Researcher: A phenylalanine sits beside a leucine in a loop of our target, a DUF2513 domain-containing protein from Bacillota. What does a minibinder need at this site?

Target: MKLNPDCIRDILLAVEENTGYRKELQISRALPLPEQLQKYDFETVAYHAKQCIMAGLLVKGHPFLRVEIPIADLTPAGHDFLANIRADTNWNRVKQKAKSVGSESLSILIQIASQVITSMLTQLHGF

Starting binder: SEEEEIEKLEAALKAVYEFFAAGYSEKRRTRRFLRKIKRKYDISDEEAEGIRRSAWKYWRQQNQ

This is the structural model for those sequences.
């Protein structure tokens, strides 16, 4: 399945809102999707959630059955990436830069997001 | 097949979750409904109890 960068950000937002102390998010055909994810079909959400877990952005939770994708939290890296891409202006810049280098892979999006924020900080401080 | 077994478990979980979402939580009614689910989806007593517990926990988490 081709990576949809907006689905990645929507998953991180949904996890931030729907996880906490003794509260986990279960991605399953059997259970309602969070509001942020209802615009995607299940296969799209499942694929991108697995990509986020493999990239180290999400903490794996405990499934009820062997068929859920359980999410306990954002990792520190997940929080950092979400912080870098939360604002639409930053996110659009990150996506444009990823397209210009011919790759919208999750690892490239993460690297570019950090560079966009670092570049903004450098410009603000005049260094 | 493994995919058929997964589909049965998902259908059973969905049905039990929707039962709780419809406002049913009384023990006798729940046991009666679980017997129907066990027969309809051909799942074990252990699987049905796991589904009941999980559906109830997730419903409460989402609505409290």
């Amino acid at each position: 399945m081709k990576l949809n960068p907006d689905c990645i950000r929507d998953i991180l937002l949904a996890v931030e809102e729907n996880t906490g102390y003794r509260k986990e998010l279960q991605i399953s055909r059997a259970l309602p999707l969070p509001e942020q994810l209802q615009k995607y079909d299940f296969e799209t959400v499942a694929y991108h959630a697995k990509q986020c877990i493999m990239a180290g952005l999400l903490v794996k939770g405990h499934p009820f059955l062997r068929v859920e994708i359980p999410i306990a939290d954002l990792t520190p890296a997940g929080h950092d990436f979400l912080a870098n891409i939360r604002a639409d202006t930053n996110w659009n810049r990150v996506k444009q830069k990823a397209k210009s280098v011919g790759s919208e892979s999750l690892s490239i999006l993460i690297q570019i997001a950090s560079q966009v924020i670092t570049s903004m900080l450098t410009q603000l401080h005049g260094f | 097949s493994e995919e058929e077994e997964i589909e049965k478990l998902e259908a059973a979980l969905k049905a039990v979750y929707e039962f709780f979402a419809a406002g049913y939580s009384e023990k006798r009614r729940t046991r009666r409904f679980l017997r129907k689910i066990k027969r309809k989806y051909d799942i074990s007593d252990e699987e049905a109890e796991g589904i009941r517990r999980s559906a109830w926990k997730y419903w409460r988490q989402q609505n409290q």

Modeller: That is the target's F64, next to L65. The binder's helix 3 covers both and reaches target K23, E24 and Q26, while helix 1 lies against target R29 to P32 and L65 to V67. Every structure and binding outcome here is computed, not measured.

Researcher: My colleague thinks the first trial, Y17→L/I51→M, binds more poorly than the start. Is that true?

Modeller: Yes, predicted binding is far weaker, with no reliable pose. Originally Y17 in helix 1 rests on target L31 and P32, and I51 in helix 3 on target L65. Both replacements are hydrophobic, so shape may matter, but either could be responsible.

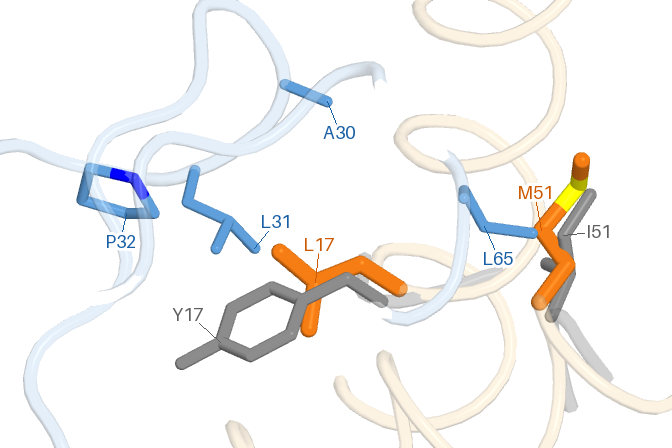
Y17→L/I51→M near target L31, P32 and L65, with old side chains gray, new ones orange and target residues blue. Each close-up shows one of several predicted models, with close polar atoms joined by dashes; the text counts only contacts that most of the models share.

Researcher: With E10→W, is binding tightened or loosened?

Modeller: Greatly loosened, by the look of the prediction, which finds no convincing placement. E10 in helix 1 lies against target R29 and V67. A bulky, neutral ring probably suits that arginine less than an acid does.

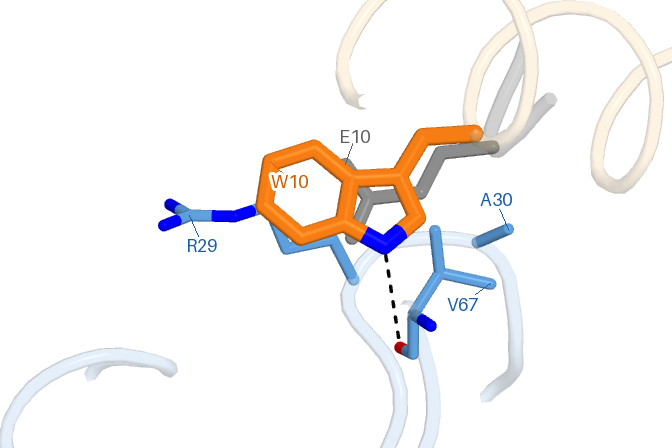
E10→W near target R29, A30 and V67.

Researcher: Explain what R53→K/Q61→N does.

Modeller: It enhances predicted binding, making this the best design so far. In helix 3, K53 touches target F64, where R53 had no stable partner. The shorter N61 retains the contact with target K23 and the hydrogen bond to E24's backbone.

Elsewhere, binder E10 gains a salt bridge to R29 and binder S54 gains hydrogen bonds to Q26, while binder Y58 loses its hold on F64 and on Q26's backbone. Neither mutation can be credited alone.

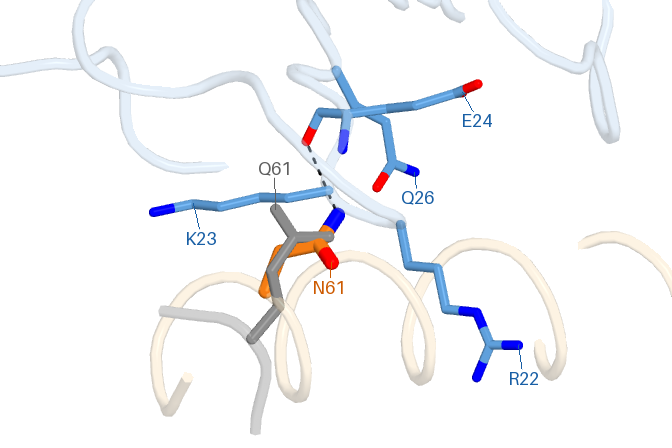
Q61→N near target K23, E24 and Q26.

Researcher: Does I51→V bind more poorly than that, as my colleague suspects?

Modeller: No, it is predicted to bind more strongly, and we carry it forward. Valine is one carbon smaller and still sits against target L65. It may fit more comfortably, though the contacts don't explain the gain.

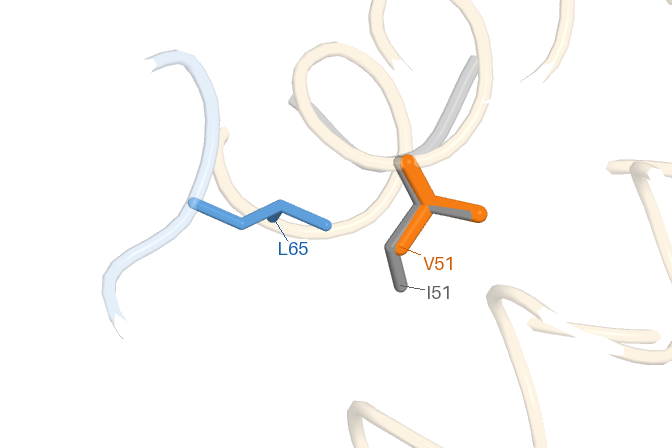
I51→V beside target L65.

Researcher: Does E5→V/L13→H/Y58→W tighten or loosen binding?

Modeller: It loosens modelled binding sharply, leaving the pose uncertain. The mutations remove E5's salt bridge to target R66, put a polar ring where L13 meets target A30, L31 and L65, and enlarge the aromatic against target Q26, L31 and P32. Any could contribute.

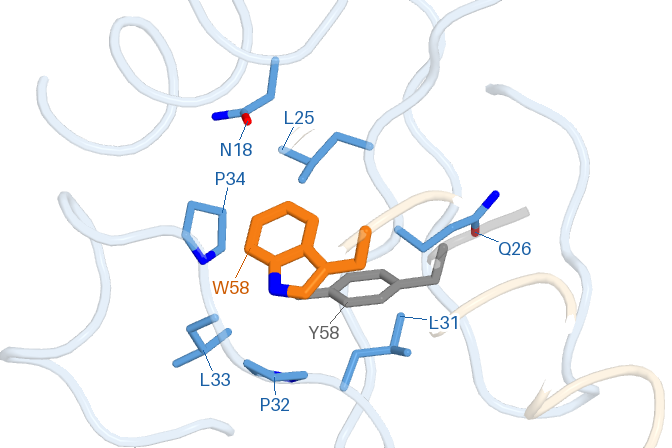
Y58→W near target Q26, L31 and P32.

Researcher: What does K53→W do?

Modeller: It impairs predicted binding. Tryptophan touches target F64 just as lysine does, so the contacts offer no explanation. Pairing aromatic rings is no automatic gain.

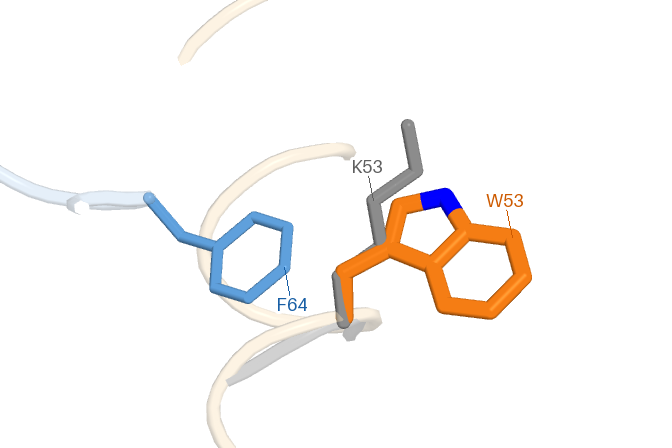
K53→W beside target F64.

Researcher: My colleague expects G50→E/S54→L/N61→R to trail the best design so far. Your opinion?

Modeller: The prediction agrees: binding is weaker. E50 leans on target L65, which glycine only grazes, and R61 keeps asparagine's contacts. L54 cannot make serine's side-chain hydrogen bonds to target Q26 and E68, a plausible cost. Binder L9, L13 and K57 also lose packing.

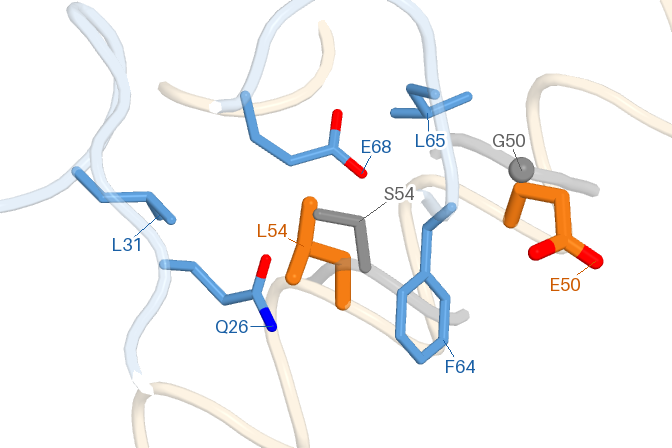
G50→E/S54→L near target Q26, F64, L65 and E68.

Researcher: Tightened or loosened with E10→Q/K57→R?

Modeller: Loosened, according to the model. Q10 adds contact with target A30 but lacks the salt bridge to R29. In helix 3, R57 keeps lysine's bridge to target E24, adds one to E68 and hydrogen-bonds to Q26. Binder K14 and Y17 slip off A30 and P32, respectively. The losses on helix 1 may outweigh the gains.

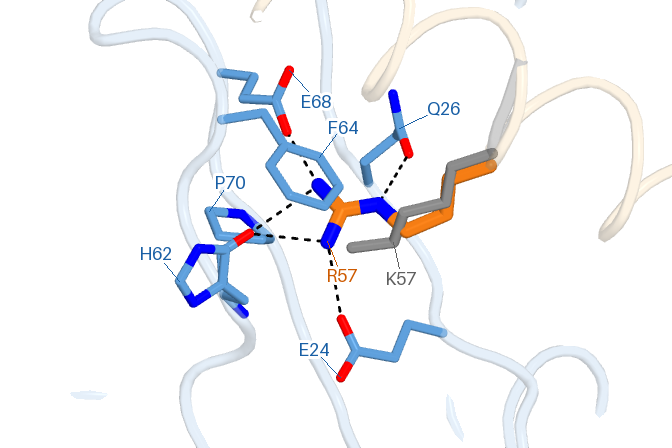
K57→R near target E24, Q26, F64 and E68.

Researcher: Explain the effect of E5→M/I6→Y/E10→L.

Modeller: It badly impairs predicted binding. Y6 still meets target V67, but M5 and L10 merely lie against target R66 and R29, where the glutamates form salt bridges. Those arginines probably prefer charged partners.

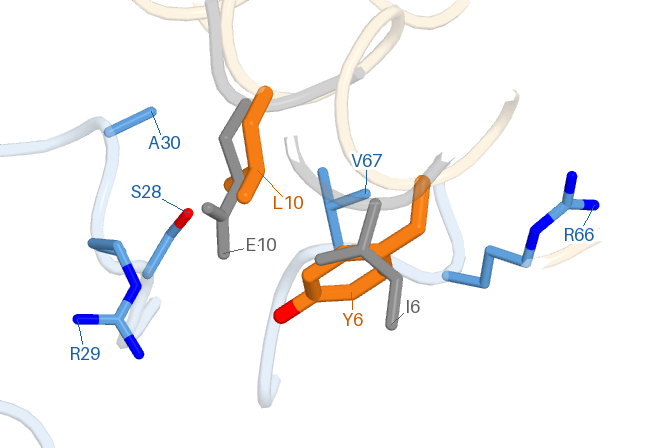
I6→Y/E10→L near target R29, R66 and V67.

Researcher: Is my colleague justified in thinking L9→I/L13→E/K53→I binds more poorly?

Modeller: Yes, far more poorly in the prediction, with no trustworthy pose. Beforehand, L9 touches target R66 and V67, and K53 touches F64. I suspect E13 most, since it brings a charge to the hydrophobic patch of target A30, L31 and L65, but this trial cannot isolate it.

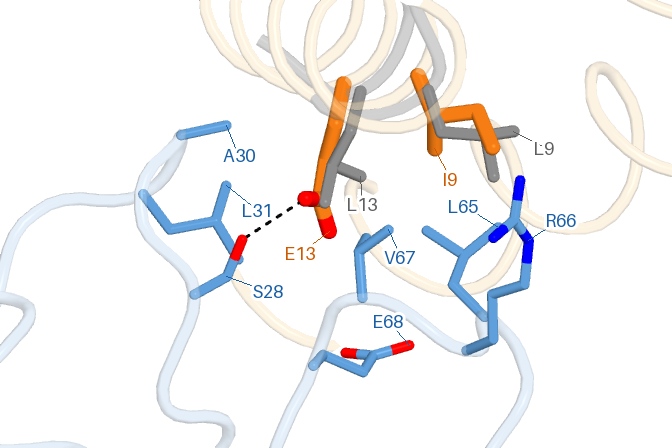
L9→I/L13→E near target A30, L31, L65 and V67.

Researcher: Is binding tighter or looser with Y58→R?

Modeller: Looser, as modelled. Arginine keeps the hydrogen bonds to target Q26 and P32 and still touches L31, but loses the ring's packing on Q26 and P32. Binder K14 and Y17 shed contacts too. A flat ring seems to suit this surface better.

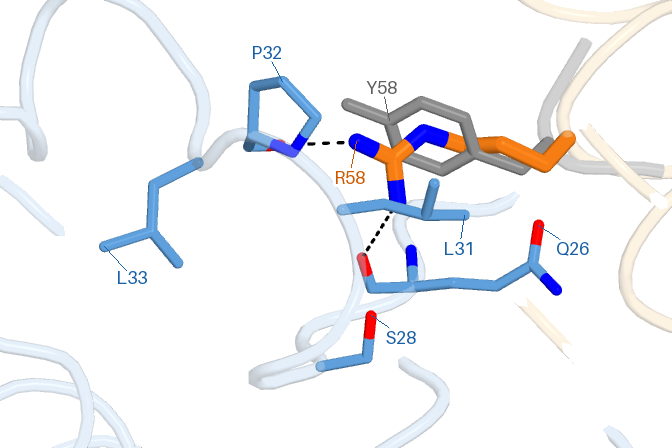
Y58→R near target Q26, L31 and P32.

Researcher: What does E10→K/K57→M do to binding?

Modeller: It greatly impairs predicted binding, and no dependable pose emerges. K10 would set a positive charge by target R29, while neutral M57 cannot bridge to target E24. Either could hurt.

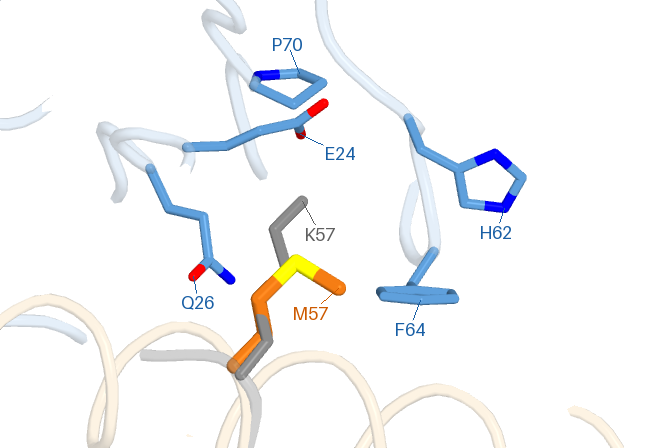
K57→M, overlaid on the earlier design's pose, near target E24, Q26 and F64.

Researcher: My colleague believes E2→Q/L13→M/K53→R is weaker than the best design so far. Is it?

Modeller: Yes, it is computed to be much weaker. Q2 loses the salt bridge to target R66, while M13 and R53 keep their predecessors' partners. Binder L9 leaves R66 and binder S54 leaves L65. The packing may be subtly disturbed, but the culprit is unclear.

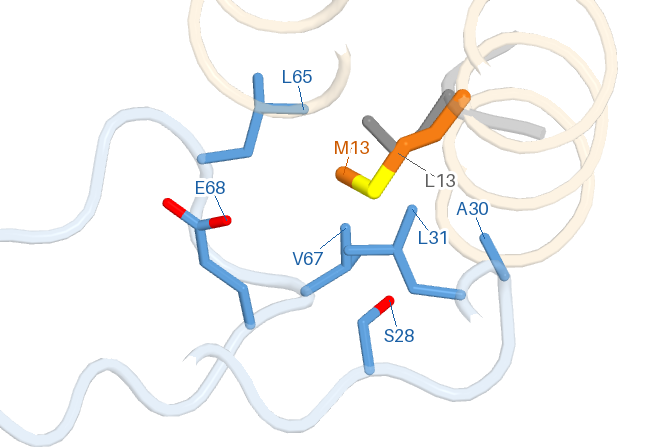
L13→M near target A30, L31 and L65.

Researcher: And does L13→G tighten or loosen it?

Modeller: It loosens predicted binding drastically, with no credible pose. Glycine removes the side chain spanning target A30, L31 and L65, and may also destabilize helix 1. This single mutation shows that the leucine matters.

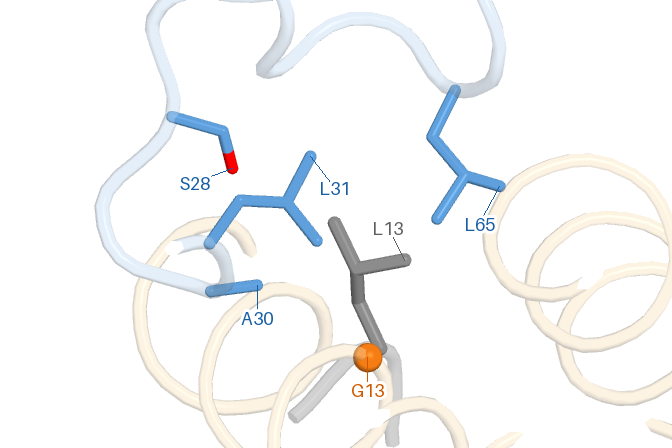
L13→G near target A30, L31 and L65.

Researcher: Explain what I6→T does.

Modeller: It leaves predicted binding about the same, so I6 stays. Threonine maintains contact with target V67 and adds a hydrogen bond to R66, perhaps offsetting its smaller hydrophobic surface.

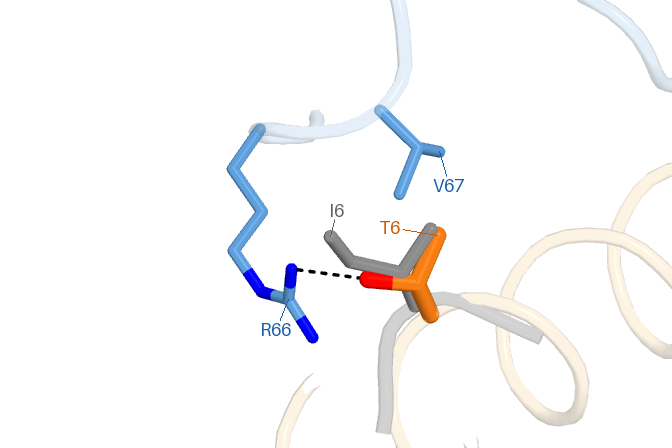
I6→T beside target R66 and V67.

Researcher: Would you share my colleague's view that E2→Y/L13→I/G50→L binds more poorly?

Modeller: Yes, the prediction is far worse and the pose unresolved. Y2 cannot form a salt bridge with target R66, I13 branches differently from leucine, and L50 adds bulk near target F64 and L65. Their effects cannot be separated.

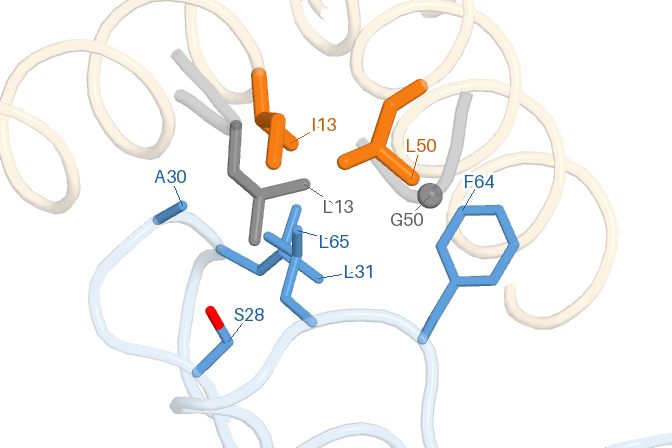
L13→I/G50→L near target A30, L31, F64 and L65.

Researcher: With K53→R/K57→R/Y58→F, is binding tightened or loosened?

Modeller: Tightened, by the look of the prediction, so all three are kept. R53 stays on target F64. R57 bridges to both E24 and E68 and hydrogen-bonds to Q26. F58 gives up tyrosine's hydrogen bond to P32's backbone but preserves the ring packing. Each arginine also appears in a weaker variant, so the credit belongs to the combination.

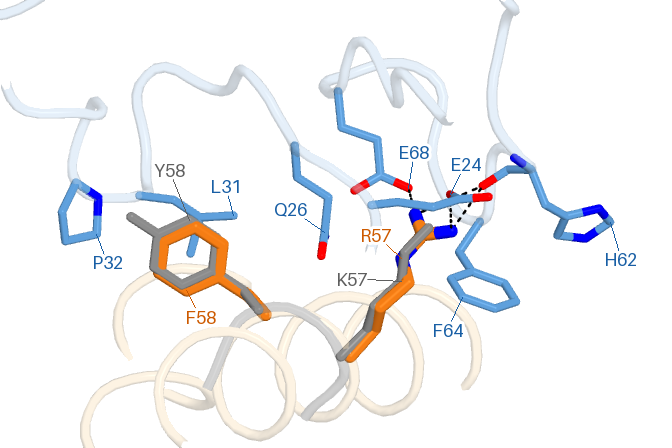
K57→R/Y58→F near target E24, Q26, L31, P32 and E68.

Researcher: Which design is best overall?

Modeller: That last one, predicted to bind far better than the start, with a confidently modelled interface. It carries I51→V/K57→R/Y58→F/Q61→N, and position 53 is back to arginine.

Final binder: SEEEEIEKLEAALKAVYEFFAAGYSEKRRTRRFLRKIKRKYDISDEEAEGVRRSAWRFWRNQNQ

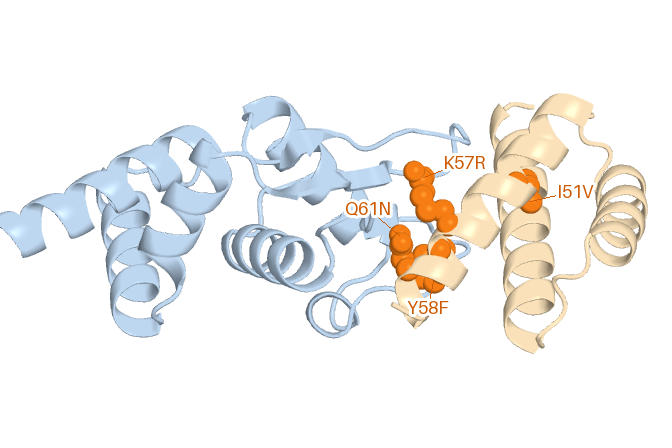
The final complex, with the target pale blue, the binder pale orange and side chains that differ from the start as orange spheres.

Researcher: What does this target want from a binder?

Modeller: The predictions favor a hydrophobic center: binder L13 on target A30, L31 and L65, a compact valine at 51 against L65, and aromatic rings at 17 and 58 over L31 and P32. Around it they favor complementary polar groups: an acid at 10 for target R29, arginine at 57 for E24 and E68, serine at 54 for Q26 and E68, and asparagine at 61 for E24's backbone. Position 53 suits lysine or arginine along F64, and position 6 tolerates isoleucine or threonine.

Several of these preferences rest on combined mutations. The predictions argue against replacing L13 or E10, putting tryptophan at 53 or arginine at 58, and trading salt bridges or S54's hydrogen bonds for hydrophobic bulk.